# Side-chain substitutions in a minibinder against a DUF2845 protein

This site poses a problem of mixed chemistry: a binder has to cover hydrophobic side chains on a loop and neighbouring strands while accommodating the acidic and basic groups around them. The target is a DUF2845 domain-containing protein from Pseudomonadaceae, and its partner is a helical minibinder of 64 residues. All structures and outcomes here are computed predictions and may not reflect real binding.

Target sequence: MKPRQLLPIVLLCPLLAQASLRCGQSLVEEGDSVEQVLAACGAPAERKINPPALRNNNVPKFNAAETQFWTYAPENGASRHLRFIDGKLVEIRVER

Starting binder: PSAEEILYEAIYEALMAIQIKASILISRMGLSEEEKDEIRDIVGKELQKILDKIHEEGLKIINQ

Predicted starting complex, target first:
């Protein structure tokens, strides 16, 4: 049996992109959709959805678009918190 | 939907794409969550002013 070294280098390229979340074998990145994250990481332990605020003419306000906050159960003592704006992942935060 | 509504939505979507990218960059800042939310709010308000201005100017053209 020989150690396999080639593929870890390819996987390190996403580390240069700053923020990603590993879910088992899957990797999600900032900019991914709610649907992509759900497919890759499964349902979170907690999900909070803040609906968009609307202008008087029922057009969404720009600074009050829909947001979602997801919390995944602790893994090795660390909780993972995700923020979505308008259905796009904008923040991955790991918290003890 | 009217031509005005279609144009407004197209501009809204373009500016929302900018807000999402800005929000990702803000998330990487070494600031408190409250400070990050405050900056996100400022960015959103400035983008809203741009959208409102374009919509207002578009209404002038349509009403000519």
């Amino acid at each position: 049996m020989k150690p396999r070294q080639l593929l870890p280098i390819v996987l390190l390229c996403p580390l240069l992109a700053q923020a990603s979340l590993r879910c088992g074998q899957s990797l999600v990145e900032e900019g991914d959709s709610v649907e992509q994250v759900l497919a890759a990481c499964g349902a979170p332990a907690e999900r909070k959805i803040n609906p968009p605020a609307l202008r008087n003419n029922n057009v969404p306000k720009f600074n009050a678009a829909e947001t979602q906050f997801w919390t995944y159960a602790p893994e090795n003592g660390a909780s993972r918190h995700l923020r979505f704006i308008d259905g796009k992942l904008v923040e991955i935060r790991v918290e003890r | 939907p009217s031509a005005e509504e279609i144009l407004y939505e197209a501009i809204y979507e373009a500016l929302m794409a900018i807000q999402i990218k800005a929000s990702i960059l803000i998330s990487r800042m070494g600031l408190s969550e409250e400070e990050k939310d405050e900056i996100r709010d400022i960015v959103g308000k400035e983008l809203q002013k741009i959208l409102d201005k374009i919509h207002e100017e578009g209404l002038k053209i349509i009403n000519q």

Each mutant is made from, and compared with, the template, meaning the best design so far.

## Helix faces along the loop and strands

The first mutant combines Q19M and L51Y. Binder Q19, on helix 1, rests against target loop residue F62, which L51 on helix 2 only grazes. Grafting the pair onto the template greatly improves its predicted grip. Y51 lies against target V59 and F62, while M19 has no steady contact and binder Y8 leaves V59. The aromatic ring plausibly covers the loop better, though neither substitution is isolated here. Both carry forward.

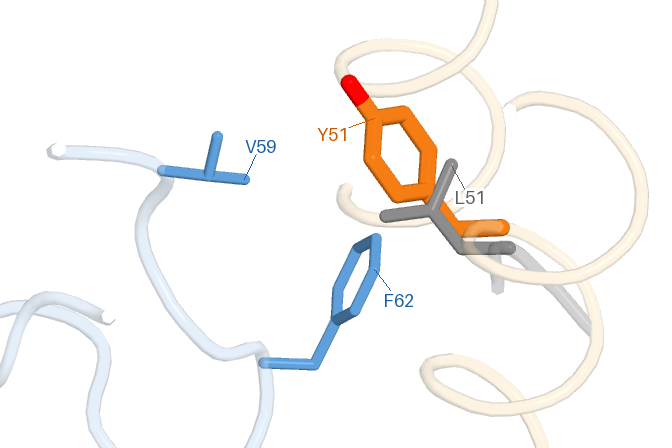
L51Y beside target V59 and F62, with the old side chain gray, the new one orange and target residues blue. These views use one predicted model apiece and draw its polar contacts as dashes; the discussion ignores those that don't recur across predictions.

I24A shortens a side chain touching target E30 and V90, and Q48D replaces one that contacts target F62 and hydrogen-bonds to its backbone. If you make both, predicted binding goes down. A24 and D48 keep those partners, and D48 adds a salt bridge to target R55, but binder I20 loses target I85 and V90. Thinner packing over the strands may outweigh the new charge pair.

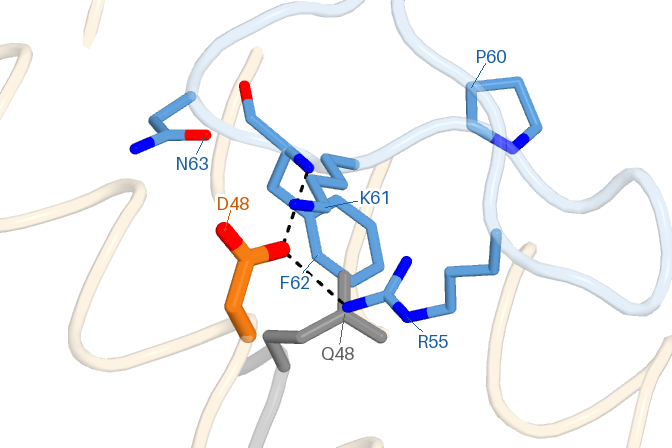
Q48D with target R55 and P60 through N63.

I20R and S23N alter helix 1, where I20 covers target I85, K88 and V90, and S23 also meets V90. Modelled binding under these substitutions is severely impaired. R20 pairs with target D86 instead, and N23 shifts to I85. A salt bridge is probably poor compensation for uncovering hydrophobic strand surface.

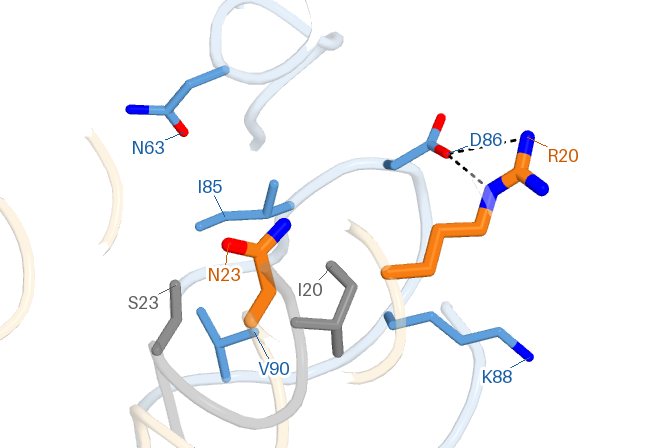
I20R and S23N with target I85, D86, K88 and V90.

Q48D now comes with L47F, at helix 2 positions that both touch target F62. The binder with this pair is predicted to outbind the template by a wide margin. F47 stays on F62, while D48 forms a salt bridge with target R55 and hydrogen-bonds to the backbone of F62 and N63. Binder M19 now reaches F62 too. A fuller enclosure of that ring, secured by polar bonds, may explain the gain, but the credit cannot be divided. Both substitutions enter the template.

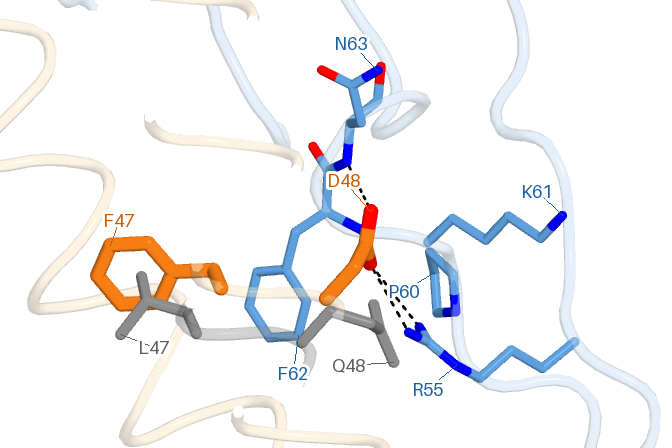
L47F and Q48D with target R55, K61, F62 and N63.

## The middle of helix 1

M19Q restores the starting glutamine where the binder's methionine now touches target F62. Following this reversion, the target is expected to be bound far worse than by the template. No reliable bound arrangement emerges. Since the side chains are similar in size, the result suggests that methionine's nonpolar character matters in this template.

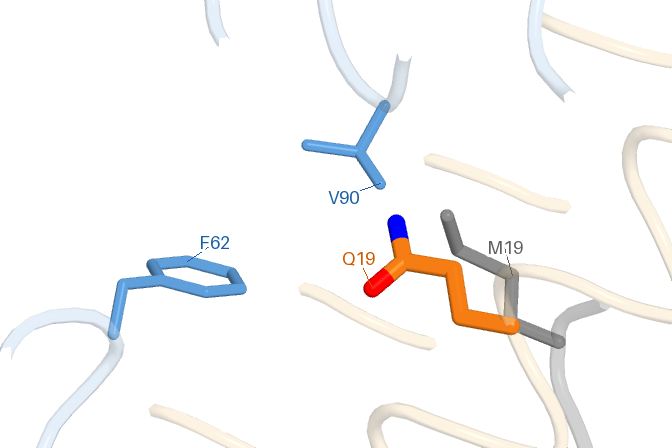
M19Q near target F62 and V90, with the old binder laid onto the new pose.

M19V and I20Y change the binder's methionine on target F62 and its isoleucine on target I85, K88 and V90. Grafting them onto the template sharply loosens its computed grip. The binder's placement is too uncertain to read contacts from. Valine may be too short, or tyrosine too bulky.

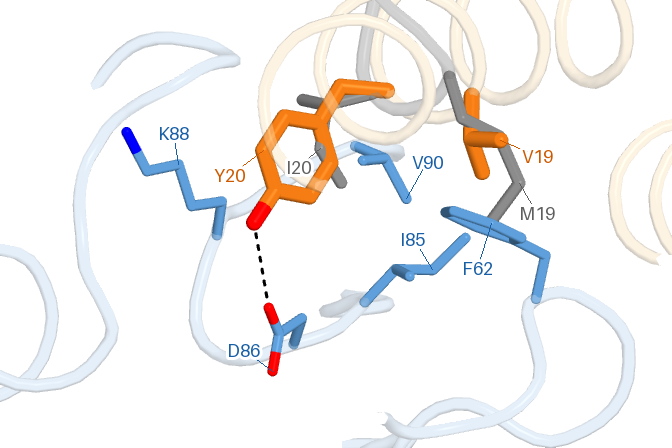
M19V and I20Y with target F62, I85, K88 and V90.

I24L acts at the contact with target E30 and V90, and K45L, on helix 2, at the contact with target N63. If you make these substitutions, predicted binding drops steeply. Both leucines retain those partners, and binder R28 gains a hydrogen bond to the backbone of target A17. The contacts do not explain the loss.

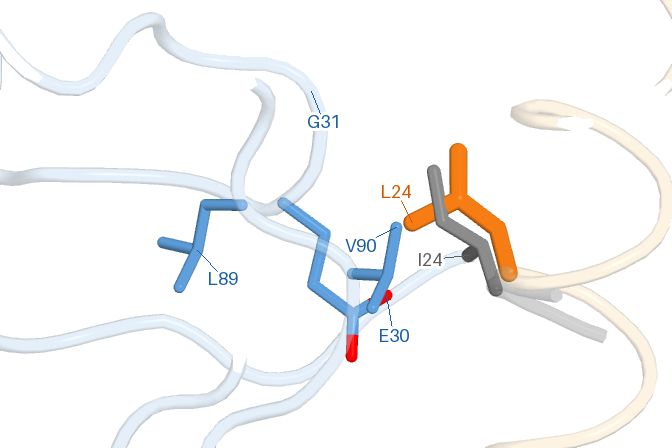
I24L with target E30, G31, L89 and V90.

M16W and M19Y put aromatics in place of binder methionines that touch target F62, with M16 also touching D86. Modelled binding under this pair is impaired. W16 adds target A65 and Y19 hydrogen-bonds to the F62 backbone, but binder Y12 loses target P60 and binder K45 loses target N63. The larger rings may displace neighbouring contacts.

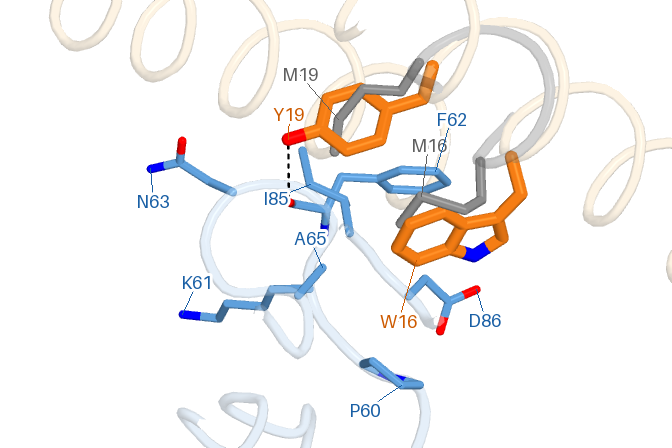
M16W and M19Y with target P60, F62, N63, A65 and D86.

## The N-terminal part of helix 1

Y12F removes the hydroxyl from a binder ring lying against target V59, P60 and F62. The binder with Y12F underperforms the template in the prediction. F12 keeps the same neighbours, so the hydroxyl presumably contributes something these contacts do not show.

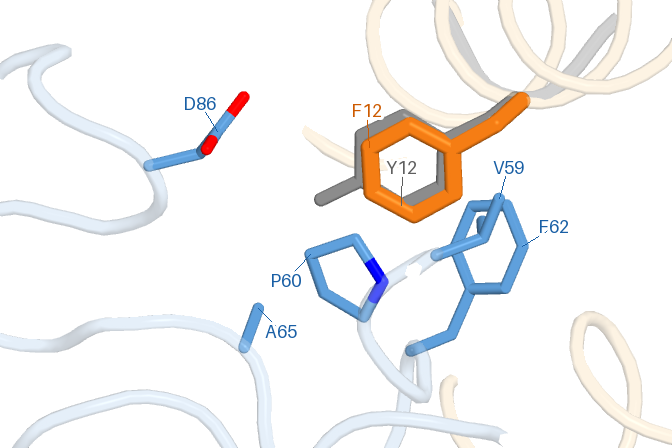
Y12F with target V59, P60, F62 and D86.

Y8S shrinks a binder tyrosine that has no steady target contact. Following Y8S, the target is expected to be bound better than by the template. S8 only brushes target N57 and V59, but binder Y12 gains a hydrogen bond to target D86, and binder D48 gains a backbone hydrogen bond to target R55. Removing an idle ring may let the helices settle against the loop. S8 carries forward.

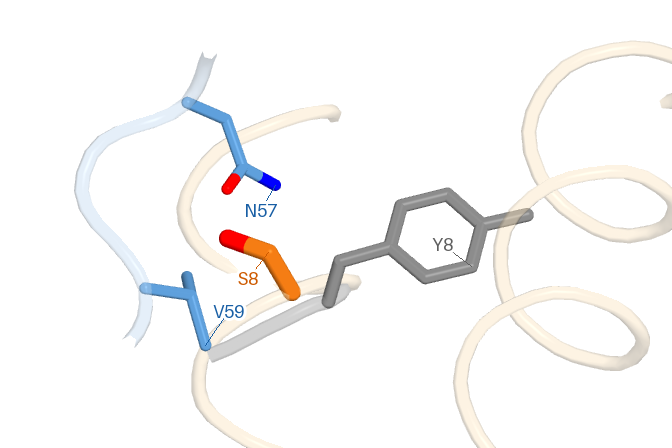
Y8S with target N57 and V59.

## Around target F62

I24M and F47M replace the binder's isoleucine on target E30 and V90 and its phenylalanine on target F62. Grafting both onto the template loosens its predicted grip. The methionines keep those contacts, but binder I20 again loses target I85 and V90. Flexible chains may support this packing less well than branched or aromatic ones.

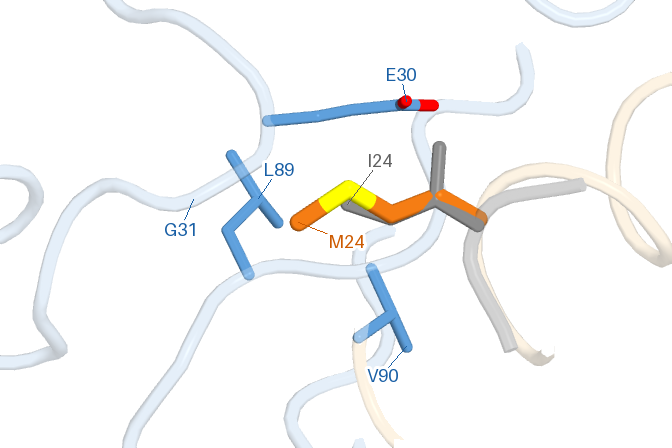
I24M with target E30, G31, L89 and V90.

L15F enlarges a binder leucine on target F62, and D48W replaces the aspartate bonded to target R55 and the backbone of F62 and N63. If you make both, computed binding goes far down. No trustworthy pose results. Tryptophan cannot reproduce the carboxylate's interactions, although either ring could also cause crowding.

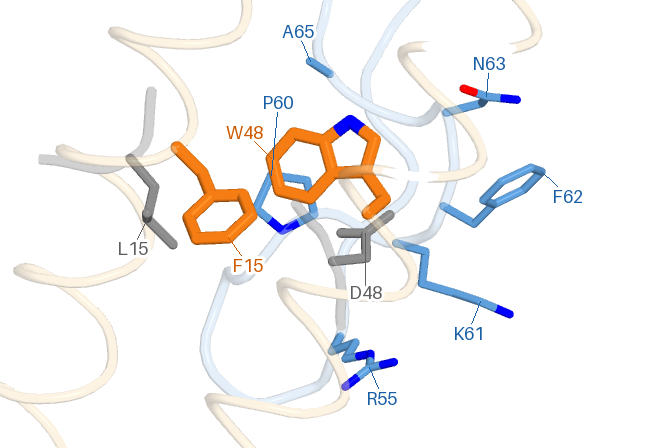
L15F and D48W with target R55, K61, F62 and N63.

L15F alone changes the same leucine on target F62 while leaving binder D48 intact. Predicted binding under L15F is impaired, though less than in the double mutant, which suggests that D48W adds its own cost. F15 still touches F62, but the hydrogen bonds from the D48 backbone to target R55 and from binder Y51 to target N57 disappear. Binder H55 bonds to N57 instead. The extra bulk may shift the loop against helix 2.

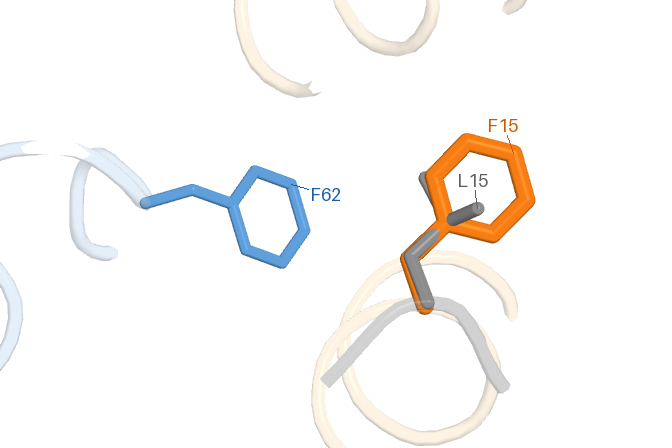
L15F beside target F62.

L15H puts a polar ring where the binder's leucine meets target F62. The binder with L15H is predicted to fall far short of the template. H15 remains on F62, so a likely cost is burying polar nitrogens against a hydrophobic surface.

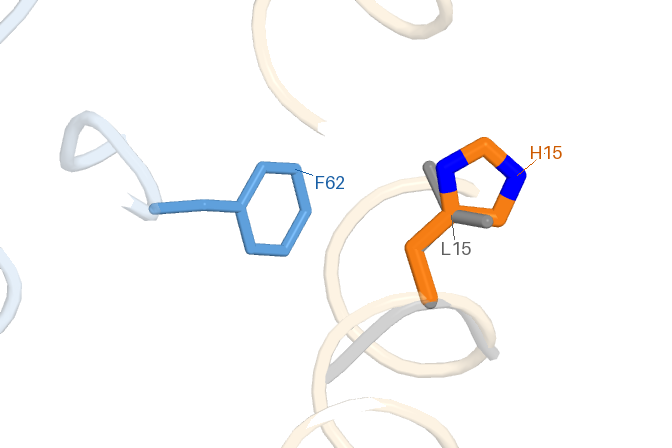
L15H beside target F62.

## The charged rim and adjoining packing

I18L changes a binder residue with no steady target contact, while E33R reverses a negative charge near target E91. Following both, the target is expected to be bound worse than by the template. L18 remains uninvolved, R33 sits near target R83 and R93, and binder M19 loses target F62. The reversal appears to exchange one repulsion for another, though I18L may also contribute.

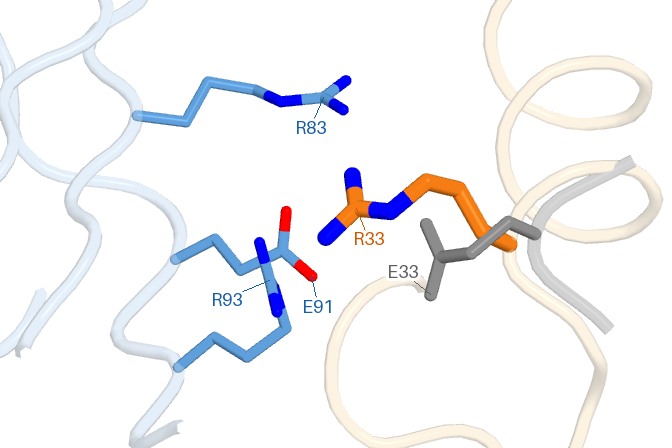
E33R with target R83, E91 and R93.

L15I reshapes the binder's leucine on target F62, and D52E lengthens an aspartate paired with target R55. Grafting these onto the template weakens its modelled grip. Both contacts survive, but binder D48 loses its backbone hydrogen bond to R55. Branching and reach may matter here even when chemistry is conserved.

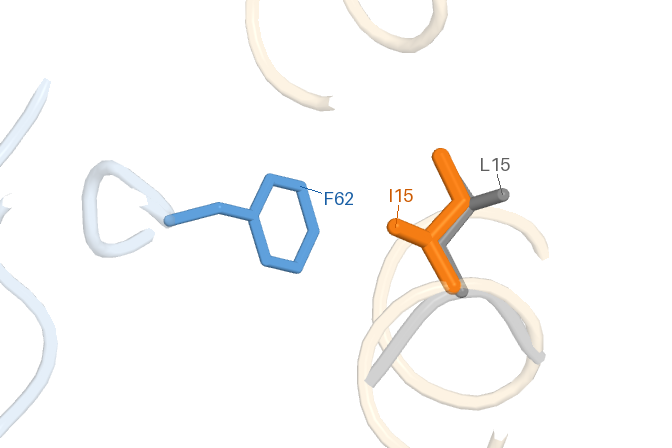
L15I beside target F62.

S23K replaces the small binder serine against target V90. If you make this substitution, predicted binding goes down. K23 lies on target I85 instead, as N23 does in the earlier mutant, and binder K45 loses target N63. The space beside V90 probably suits a short side chain.

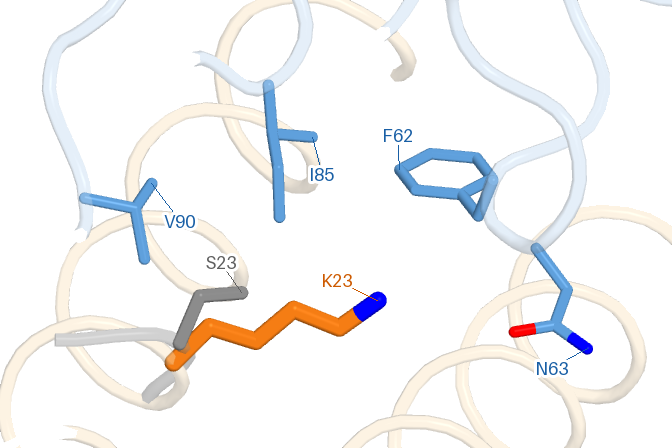
S23K with target F62, N63, I85 and V90.

I24V trims the binder's isoleucine on target E30 and V90, and R28E reverses the charge that forms a salt bridge with E30. Computed binding under this pair is impaired. V24 keeps its neighbours, while E28 faces a like charge. Repulsion is a plausible cause, although the smaller valine may share responsibility.

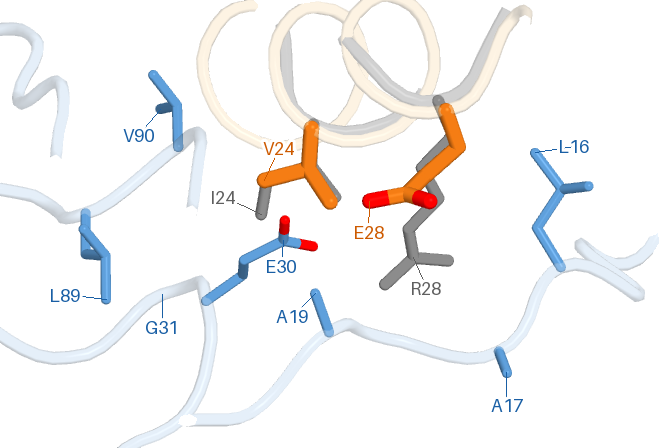
I24V and R28E with target A17, E30, L89 and V90.

## What the target wants from a binder

The best design in this series carries Y8S, Q19M, L47F, Q48D and L51Y. It is predicted to bind far better than the starting binder, with a confidently modelled interface.

Final binder: PSAEEILSEAIYEALMAIMIKASILISRMGLSEEEKDEIRDIVGKEFDKIYDKIHEEGLKIINQ

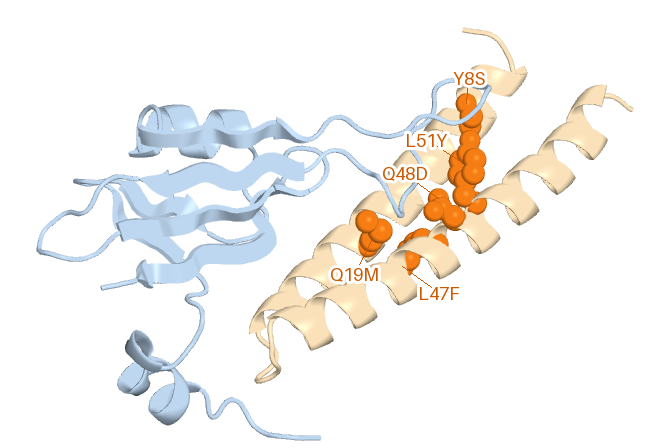
The final complex, with the target pale blue, the binder pale orange and side chains that differ from the start as orange spheres.

The predictions favor surrounding target F62 with aliphatic binder residues L15, M16 and M19 and aromatic Y12, F47 and Y51. Polar contacts border this cluster: binder D48 and D52 pair with target R55, D48 bonds to the loop backbone, and binder Y12 and Y51 hydrogen-bond to target D86 and N57, respectively. Serine is preferred to tyrosine at binder position 8.

Along the strands, the favored binder places I20, a small S23 and I24 against target V90, with a positive R28 opposite target E30. The evidence for positions 20, 24 and 28 comes only from paired substitutions.

The predictions argue against polar replacements at binder positions 15 and 19, extra bulk at 15, 23 and probably 48, and removing the Y12 hydroxyl. They also disfavor the mutants that give up hydrophobic coverage of the strands, even when a salt bridge is gained.